# Changing a nanobody against a bifunctional DNA primase/polymerase

The target is the N-terminal region of a bifunctional DNA primase/polymerase from Streptoalloteichus.

Target sequence: MSDMPAIPSPQNEEPSHDLHVSPSPTLAAVLYRRWGWPVAVDGAHLLLTTGPAMCAVELPDLVTRWVHRFLTLRLLAGPVVGLPGPRPRSALLAGSAEDAAPATLDLLDRGGAVVHRAGAVFPMPPSRLATGRVFWRVAPAPSTPWLPPFSAVVAALRHLPRPG

Starting nanobody, numbered sequentially rather than by an antibody scheme: QVQLVESGGGLVQAGGSLRLSCAASGSTISNSNMGWYRQAPGKERELVAAIFYFGYIKYADSVKGRFTISRDNAKNTVYLQMNSLKPEDTAVYYCNFDRRTLDIGSGGTDNYWGKGTPVTVSS

A model of the two together, with the target as the first chain:
């Protein structure tokens, strides 16, 4: 490999839905609800209400990529939502964070994570935001998506290299 | 510290209009969820309108079509335009700021409230 840090590459990782007709928020919501995801549609937005069913852990794109790889190697990887914008971020979908200790939430916050939990509303693909369309960076499995437990995401974040 | 100063409340006759303002200081509003809540005497505080950091806007069913929430990031201010006011809109209106940091964490979750601005709608 001569010098190819090809993060978004046709050969390595591609958003499969770039060149395809995206489902409407209504059609996508039918599928997500079948998986038990607590979503609702309001206009161009498909909104997840986080809570006992699941949470979303939002991070800078680069950090999310490391966490996803860490989890993949342990067979714990789940879906990743991409958020558009000039400083793009993504969110790992995970099981409930409702029982997380305050110290754990503080650690994650200091590390730059935003944990969407406890009724917080989070935009899901294919919501349209002012900054662009919400998309799947890592799509859920077609049959029955599996979500890592929140504790697995925490463990991954604790294993990130720390400068200093 | 985030501080919120509401203004624009007062007495107005039914069918009239008011524009509430909420000026924030101590943090920028562009990466925050902002909202207006109201509380009538003897009732629970209820959501009126929210504008989320990603641009989604939510209204209570009772105000949909009559009220409009907006923000001006340059002035660090959120507005609630209230048209076609009814006596049942009488309440103290509170601004809410739910701080969100996209680049750095600072321990704990911040949720701030203004002191409220009373609105009275007479028949």
């Amino acid at each position: 490999m001569s010098d190819m840090p090809a993060i978004p590459s046709p050969q390595n990782e591609e958003p499969s839905h770039d060149l395809h007709v995206s489902p409407s928020p209504t059609l996508a919501a039918v599928l997500y609800r079948r998986w038990g995801w607590p979503v609702a549609v309001d206009g161009a937005h498909l909104l997840l209400t986080t809570g006992p069913a699941m949470c979303a852990v939002e991070l800078p794109d680069l950090v999310t990529r490391w966490v996803h790889r860490f989890l993949t190697l342990r067979l714990l990887a789940g879906p990743v939502v991409g958020l558009p914008g000039p400083r793009p971020r993504s969110a790992l979908l995970a099981g409930s964070a409702e029982d997380a200790a305050p110290a754990t939430l503080d650690l994650l916050d200091r590390g730059g994570a935003v944990v969407h939990r406890a009724g917080a509303v989070f935009p899901m693909p294919p919501s349209r935001l002012a900054t662009g369309r919400v998309f799947w960076r890592v799509a859920p499995a077609p049959s029955t998506p599996w979500l890592p437990p929140f504790s697995a995401v925490v463990a991954a974040l604790r294993h990130l290299p720390r400068p200093g | 510290q985030v501080q919120l100063v509401e203004s624009g409340g007062g007495l107005v006759q039914a069918g009239g209009s008011l524009r509430l303002s909420c000026a924030a200081s101590g943090s920028t509003i562009s990466n925050s969820n902002m909202g207006w809540y109201r509380q009538a005497p003897g009732k629970e505080r209820e959501l009126v309108a929210a504008i989320f950091y990603f641009g989604y806007i939510k209204y209570a069913d009772s105000v949909k079509g009559r009220f409009t929430i907006s923000r001006d990031n340059a002035k660090n201010t959120v507005y609630l335009q209230m048209n076609s006011l009814k006596p049942e809109d009488t309440a103290v209106y509170y601004c809410n700021f739910d701080r969100r940091t996209l680049d750095i964490g600072s321990g704990g979750t911040d949720n701030y409230w203004g002191k409220g601005t009373p609105v009275t709608v007479s028949s």

All structures and binding outcomes here are computed predictions, and none comes from an experiment.

## Round 1: G105D

What happens when G105D puts an acidic side chain into the binder's CDR3?

Result: Predicted affinity is lower. Neither version settles into a reliable pose on the target, so there are no contacts to explain the difference. The starting design remains the current lead.

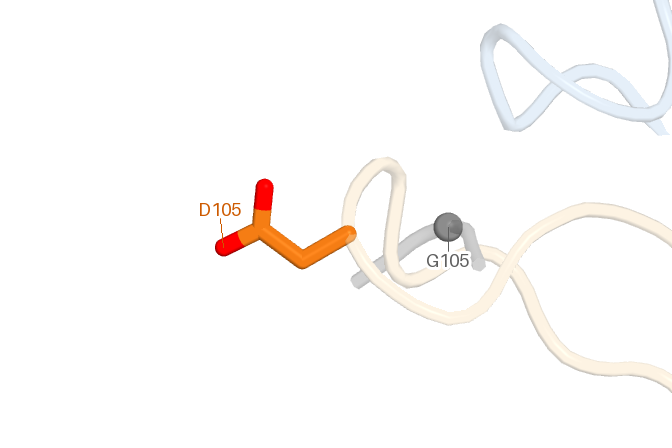
G105D, with the old binder laid onto the new pose and no target residue near enough to draw; close-ups show old side chains in gray, new ones in orange and target residues in blue. The close-ups each come from a single predicted structure, whose polar contacts are dashed; some don't hold up in repeat predictions, and the text doesn't count them.

## Round 2: Y53W

How does the design fare when Y53W enlarges an aromatic side chain in CDR2?

Result: This is a large predicted gain. The binder now has a well-defined pose, in which W53 lies against target L83, H116, F122 and P123. Tryptophan's broad double ring probably covers this mostly nonpolar patch more fully than tyrosine can. Y53W is carried forward.

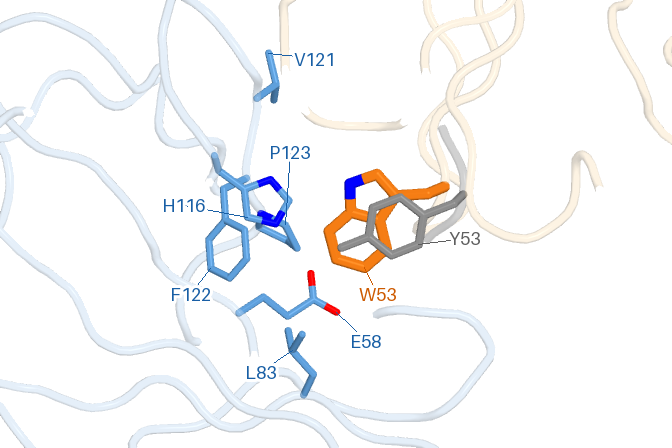
Y53W with target E58, L83, H116, V121, F122 and P123.

## Round 3: F54L and L102Y

F54L removes a ring from CDR2, while L102Y adds one to CDR3. What follows?

Result: The pair is expected to hurt badly. In the current lead, binder F54 rests on target H45, L47, V121, P123 and L129, whereas binder L102 only grazes target R117, A118 and A120. The variant cannot be placed reliably. Losing the well-packed ring is the likelier cause, though the changes are not separated.

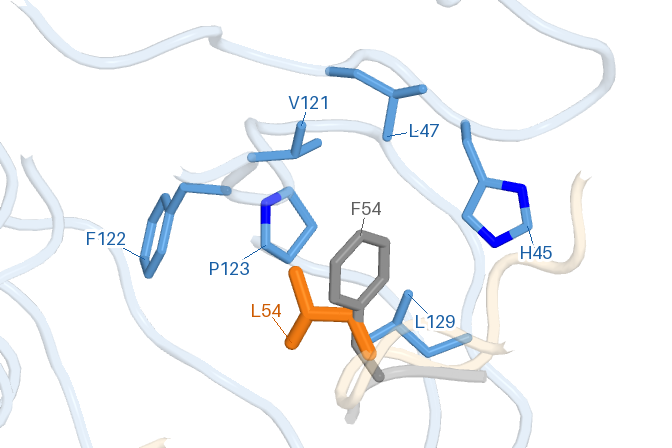
F54L, laid onto the earlier design's pose, with target H45, L47, V121, F122, P123 and L129.

## Round 4: D98N and D103P

What is the effect of removing two negative charges from CDR3 with D98N and D103P?

Result: Predicted affinity is higher. Binder position 98 makes no lasting target contact in either form. Where D103 only brushes target A118, P103 sits against both A118 and G119. Elsewhere, binder R100 gains packing with target H116, and binder T101 with target V115. Proline restricts the backbone and may steady the loop, but D98N could also contribute indirectly. Both changes join the current lead.

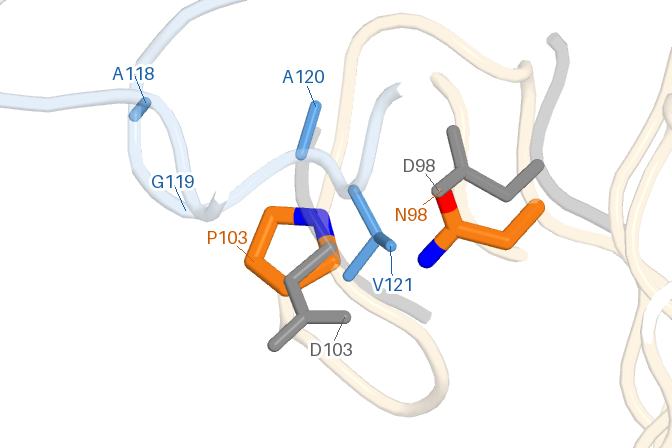
D103P and D98N with target A118, G119, A120 and V121.

## Round 5: F52M and P103T

Does the binder gain or lose from F52M in CDR2 together with P103T in CDR3?

Result: The outcome is a predicted loss. Binder F52 leans on target V121, a contact that the flexible M52 does not hold. T103 gives up proline's packing with target A118 and G119 and merely skims target D109. Binder R100 also comes away from target V114. Either change could be responsible, and neither is kept.

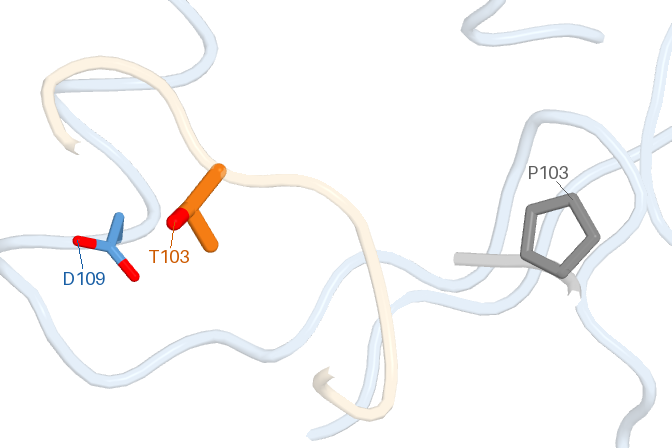
P103T near target D109, with the old binder laid onto the new pose.

## Round 6: F54I and L102V

How do two beta-branched replacements, F54I in CDR2 and L102V in CDR3, compare with the current lead?

Result: Predicted affinity is far lower. No dependable pose remains. Binder L102 has only a glancing contact with target A120 to lose, while F54 spans the patch around target L47, V121 and P123. Isoleucine may be a poor substitute for that flat ring, although an effect of L102V on the loop cannot be excluded.

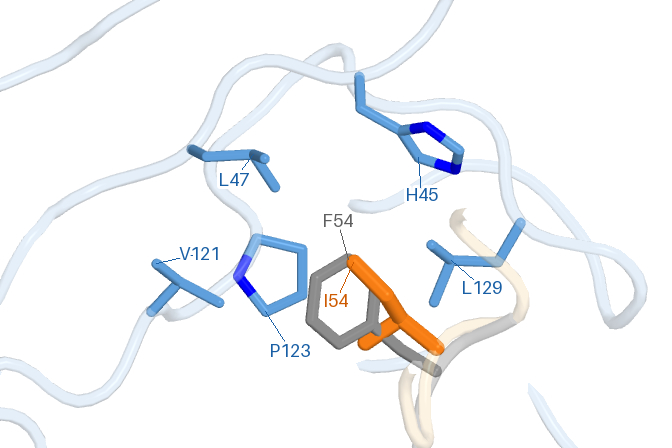
F54I with target H45, L47, V121, P123 and L129.

## Round 7: Y56N and R100K

Y56N puts a small amide into CDR2, and R100K exchanges one positive residue for another in CDR3. What is the outcome?

Result: Together they bring a large predicted loss. Binder Y56 hydrogen-bonds to target D42 and lies against D42, H45 and L47. N56 hydrogen-bonds to both D42 and H45 but keeps packing only with H45.

Binder K100, like the arginine, forms a salt bridge with target E58, touches V114 and H116, and sits near the like charge of R89. The visible difference is therefore at binder position 56, which suggests that an added hydrogen bond does not make up for the ring's packing.

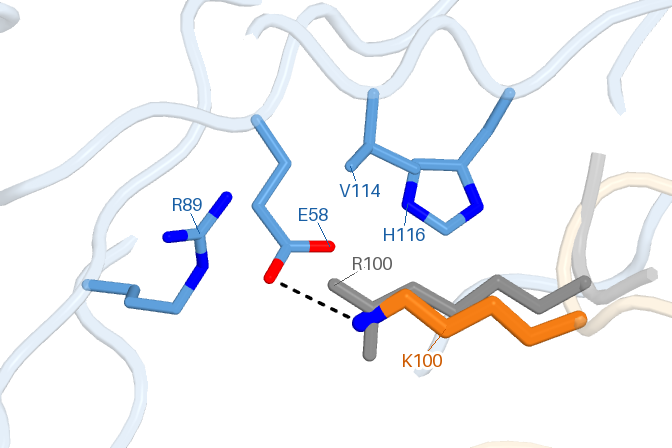
R100K with target E58, R89, V114 and H116.

## Round 8: Y56T and P103H

What comes of pairing Y56T in CDR2 with P103H in CDR3?

Result: These changes are expected to hurt severely. The binder's position on the target becomes uncertain. It gives up both the tyrosine that meets target D42, H45 and L47 and the proline beside target A118 and G119. Disturbing both loops plausibly leaves too little to hold the pose.

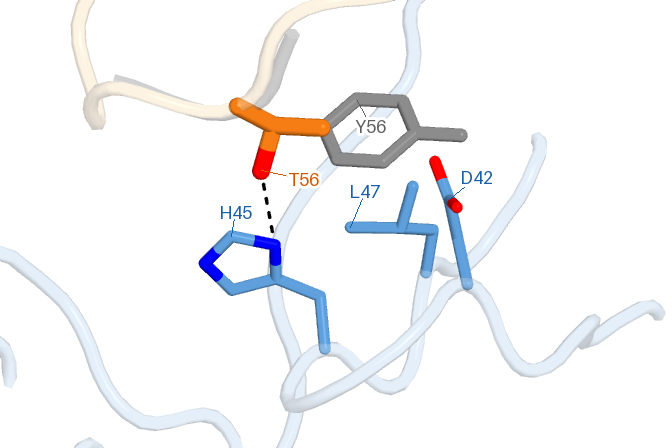
Y56T with target D42, H45 and L47.

## Round 9: L102G and T109D

Within the binder's CDR3, L102G removes a side chain and T109D adds a negative charge. How does the design respond?

Result: There is a predicted gain. Binder L102 only grazes target A120, while G102 runs lightly along R117, A118, G119 and A120. Binder position 109 holds no steady contact before or after.

Nearby, binder T101 gains a backbone-to-backbone hydrogen bond with target R117, and binder D110 forms a salt bridge with the same arginine. Glycine may let the loop settle closer, though T109D could also reshape it. Both changes are carried forward.

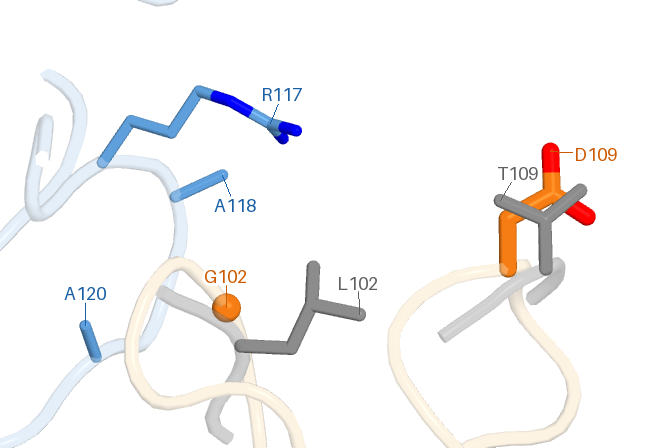
L102G and T109D with target R117, A118 and A120.

## Round 10: Y56V and T101I

What if two hydroxyl-bearing residues become aliphatic, through Y56V in CDR2 and T101I in CDR3?

Result: Predicted affinity is much lower. V56 reaches only target H45, losing tyrosine's contacts with D42 and L47. I101 presses against target R117 but lacks threonine's backbone bond to it and its packing with V115.

Binder F54 also leaves target H45, and binder R100 loses a backbone hydrogen bond with target H116. R100 does move away from target R89, but any relief of repulsion appears too small to compensate.

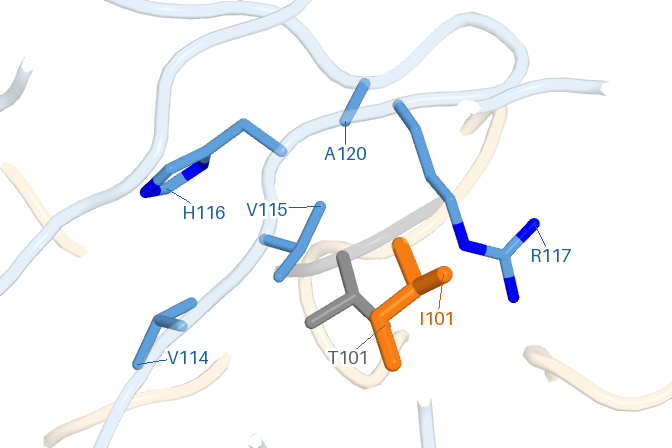
T101I with target V114, V115, H116, R117 and A120.

## Round 11: F52Y and Y56I

In CDR2, F52Y adds a hydroxyl and Y56I replaces a ring with a branched chain. Which way does the prediction move?

Result: The predicted loss is large. Y52 meets target V121 as phenylalanine does. I56 keeps target H45 and L47 but loses the hydrogen bond and packing with D42, and binder F54 slips off target H45. A new salt bridge from binder K58 to target D42 does not rescue the design. The contacts point toward Y56I without clearing F52Y.

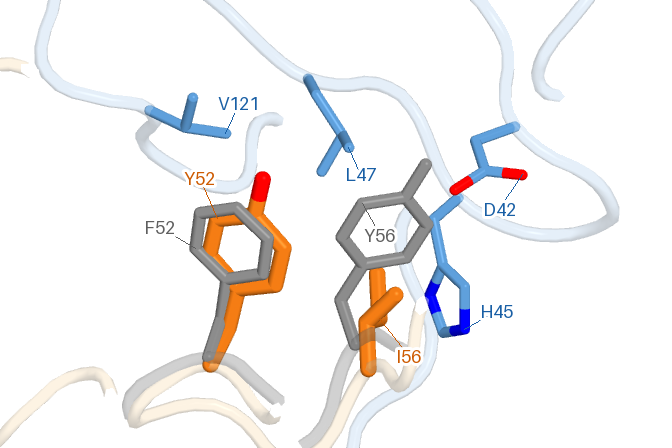
Y56I and F52Y with target D42, H45, L47 and V121.

## Round 12: F52M and P103D

How does F52M in CDR2 fare when its CDR3 partner is P103D?

Result: The combination is expected to hurt greatly. M52 again lets go of target V121. D103 retains proline's contact with target G119 and adds a backbone-to-backbone hydrogen bond with A118. However, target R117 loses both its backbone bond to binder T101 and its salt bridge to binder D110. The new bond seems a poor trade for what the two loops give up.

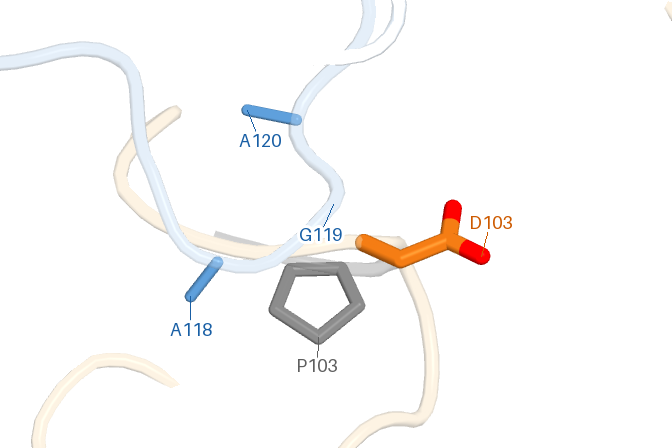
P103D with target A118, G119 and A120.

## Round 13: F54Y and T101S

What do two conservative changes, F54Y in CDR2 and T101S in CDR3, do together?

Result: Predicted affinity is lower than that of the current lead. Y54 still lies against target H45, L47, P123 and L129, but exchanges packing with V121 for a hydrogen bond to its backbone. S101 keeps the backbone bond with target R117 and loses contact with V115. A hydroxyl may be costly in the largely nonpolar site around binder position 54, but this round alone cannot assign the cause.

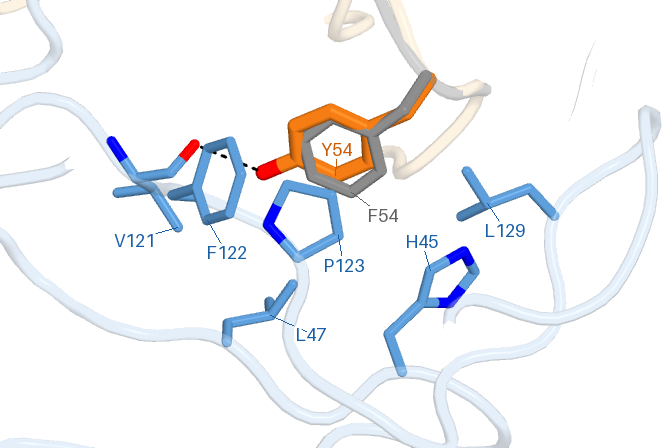
F54Y with target H45, L47, V121, F122, P123 and L129.

## Round 14: T101S and N111G

What happens when T101S comes with another CDR3 change, N111G?

Result: This pair is expected to help. S101 again holds the backbone of target R117 while giving up V115. Binder position 111 has no persistent target contact in either form, and binder D110 loses its salt bridge with target R117. The contacts do not explain the predicted gain; glycine might ease the loop's conformation. Both changes enter the current lead.

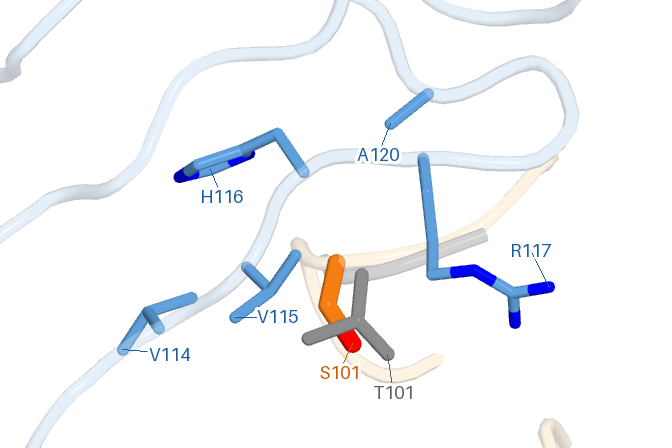
T101S with target V114, V115, H116, R117 and A120.

## Round 15: F54Y and S101T

With binder G111 in place, what is the effect of F54Y in CDR2 plus the reversal S101T in CDR3?

Result: A predicted loss follows. T101 regains target V115 and keeps the backbone bond with R117. Y54 once more swaps packing with target V121 for a hydrogen bond to its backbone, and binder W53 loses target L83. F54Y accompanies a predicted loss with either serine or threonine at position 101, which makes it the likelier cause.

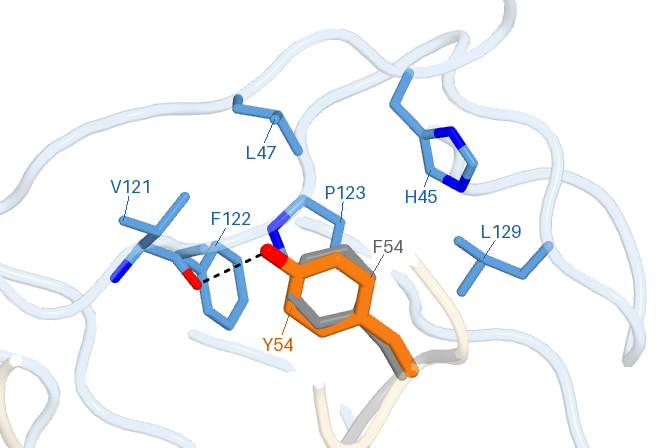
F54Y among target H45, L47, V121, F122, P123 and L129.

## Round 16: F52I

How does F52I, alone in CDR2, compare with the current lead?

Result: Predicted affinity is far lower. Like methionine, isoleucine fails to hold target V121. Binder R100 also loses its packing and backbone bond with target H116, and binder S101 its bond with target R117.

New contacts appear, from binder F54 to target F122, binder I104 to target V121, and binder R99 to target D109 as a salt bridge, but they do not compensate. This isolated change suggests that the F52 ring helps position CDR3 as well as making its own contact.

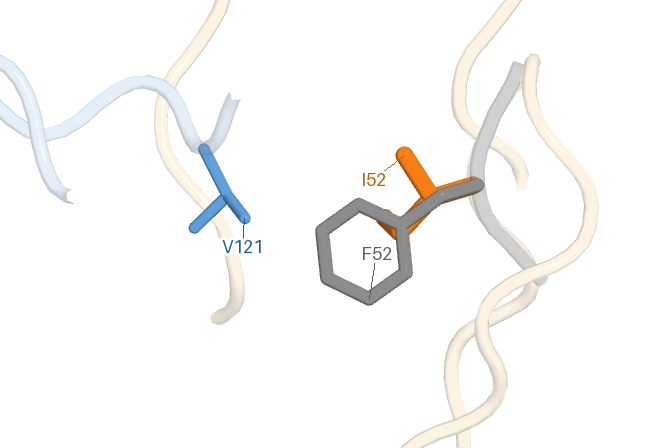
F52I with target V121.

## Round 17: F54V

What does shrinking a CDR2 side chain through F54V do on its own?

Result: The change is expected to hurt. V54 still touches target P123 and L129 but no longer reaches H45, L47 or V121. Binder W53 gains a hydrogen bond to the backbone of target V121, while binder Y56 loses its bond to target D42. Valine seems too small for the patch. The predicted loss is milder than in rounds 3 and 6, so the position 102 changes or the earlier CDR3 sequences may have mattered there.

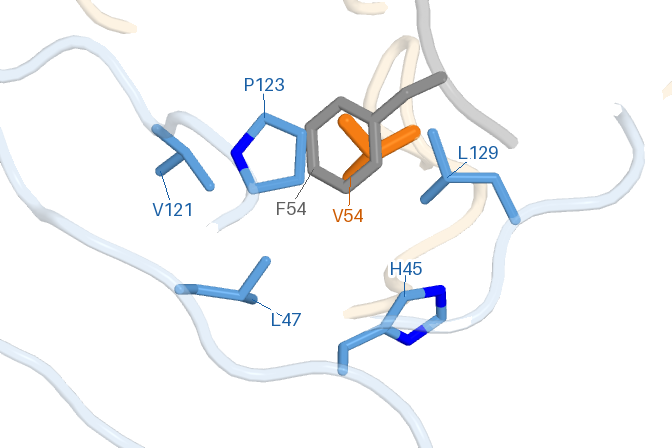
F54V with target H45, L47, V121, P123 and L129.

## Round 18: Y56R and S101Y

Y56R puts a positive charge into CDR2, and S101Y puts a ring into CDR3. What is their joint effect?

Result: They produce a large predicted loss. R56 keeps target H45 and L47 and forms a salt bridge with D42, replacing tyrosine's hydrogen bond and packing there. Y101 touches target V114 but loses serine's backbone bond with R117. The bulky ring may displace the loop, or the flexible arginine may fit less well; the pair cannot show which.

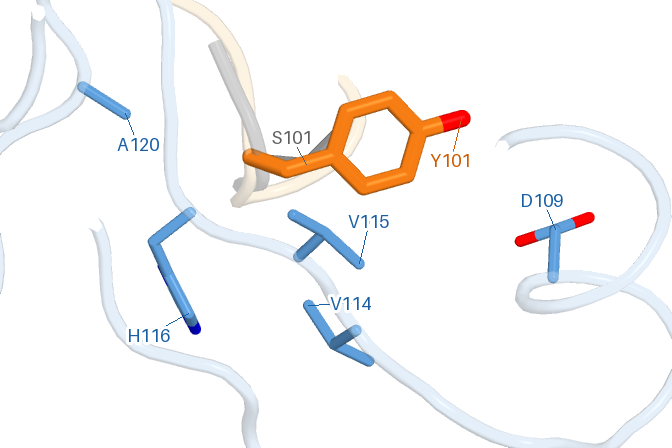
S101Y with target D109, V114, V115, H116 and A120.

## The final design and what the target favors

The best design is the lead from round 14, carrying Y53W, D98N, T101S, L102G, D103P, T109D and N111G. Its interface is modelled with confidence, and its predicted affinity is far higher than at the start.

Final sequence: QVQLVESGGGLVQAGGSLRLSCAASGSTISNSNMGWYRQAPGKERELVAAIFWFGYIKYADSVKGRFTISRDNAKNTVYLQMNSLKPEDTAVYYCNFNRRSGPIGSGGDDGYWGKGTPVTVSS

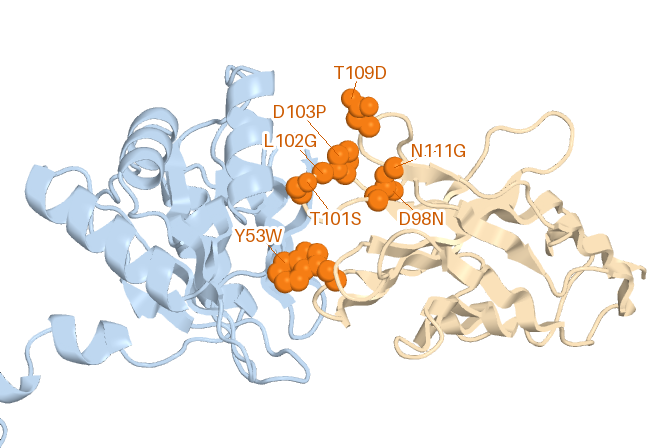
The whole final complex, with the target pale blue, the binder pale orange and side chains that differ from the start as orange spheres.

The predictions favor an aromatic CDR2. Binder W53 covers target L83, H116, F122 and P123, and binder F52 rests on target V121. Binder F54 spreads a nonpolar ring over target H45, L47, V121, P123 and L129. Single changes support each of these choices. Binder Y56 combines ring packing with a hydrogen bond to target D42; every replacement comes with a large predicted loss, though always beside a second change.

In CDR3, the predictions favor a loop that follows the target from V114 to G119. Binder R100 supplies a positive charge for target E58 and holds H116, the small S101 bonds to the backbone of target R117, and P103 sits on target G119. Glycines at binder positions 102 and 111 accompany predicted gains, but only within pairs.

The predictions argue against trading the CDR2 rings for aliphatic or small polar side chains and, less certainly, against a hydroxyl at 54, bulk at 101 or replacing P103. A new hydrogen bond or salt bridge is not expected to help when it costs aromatic packing or the backbone bond to target R117.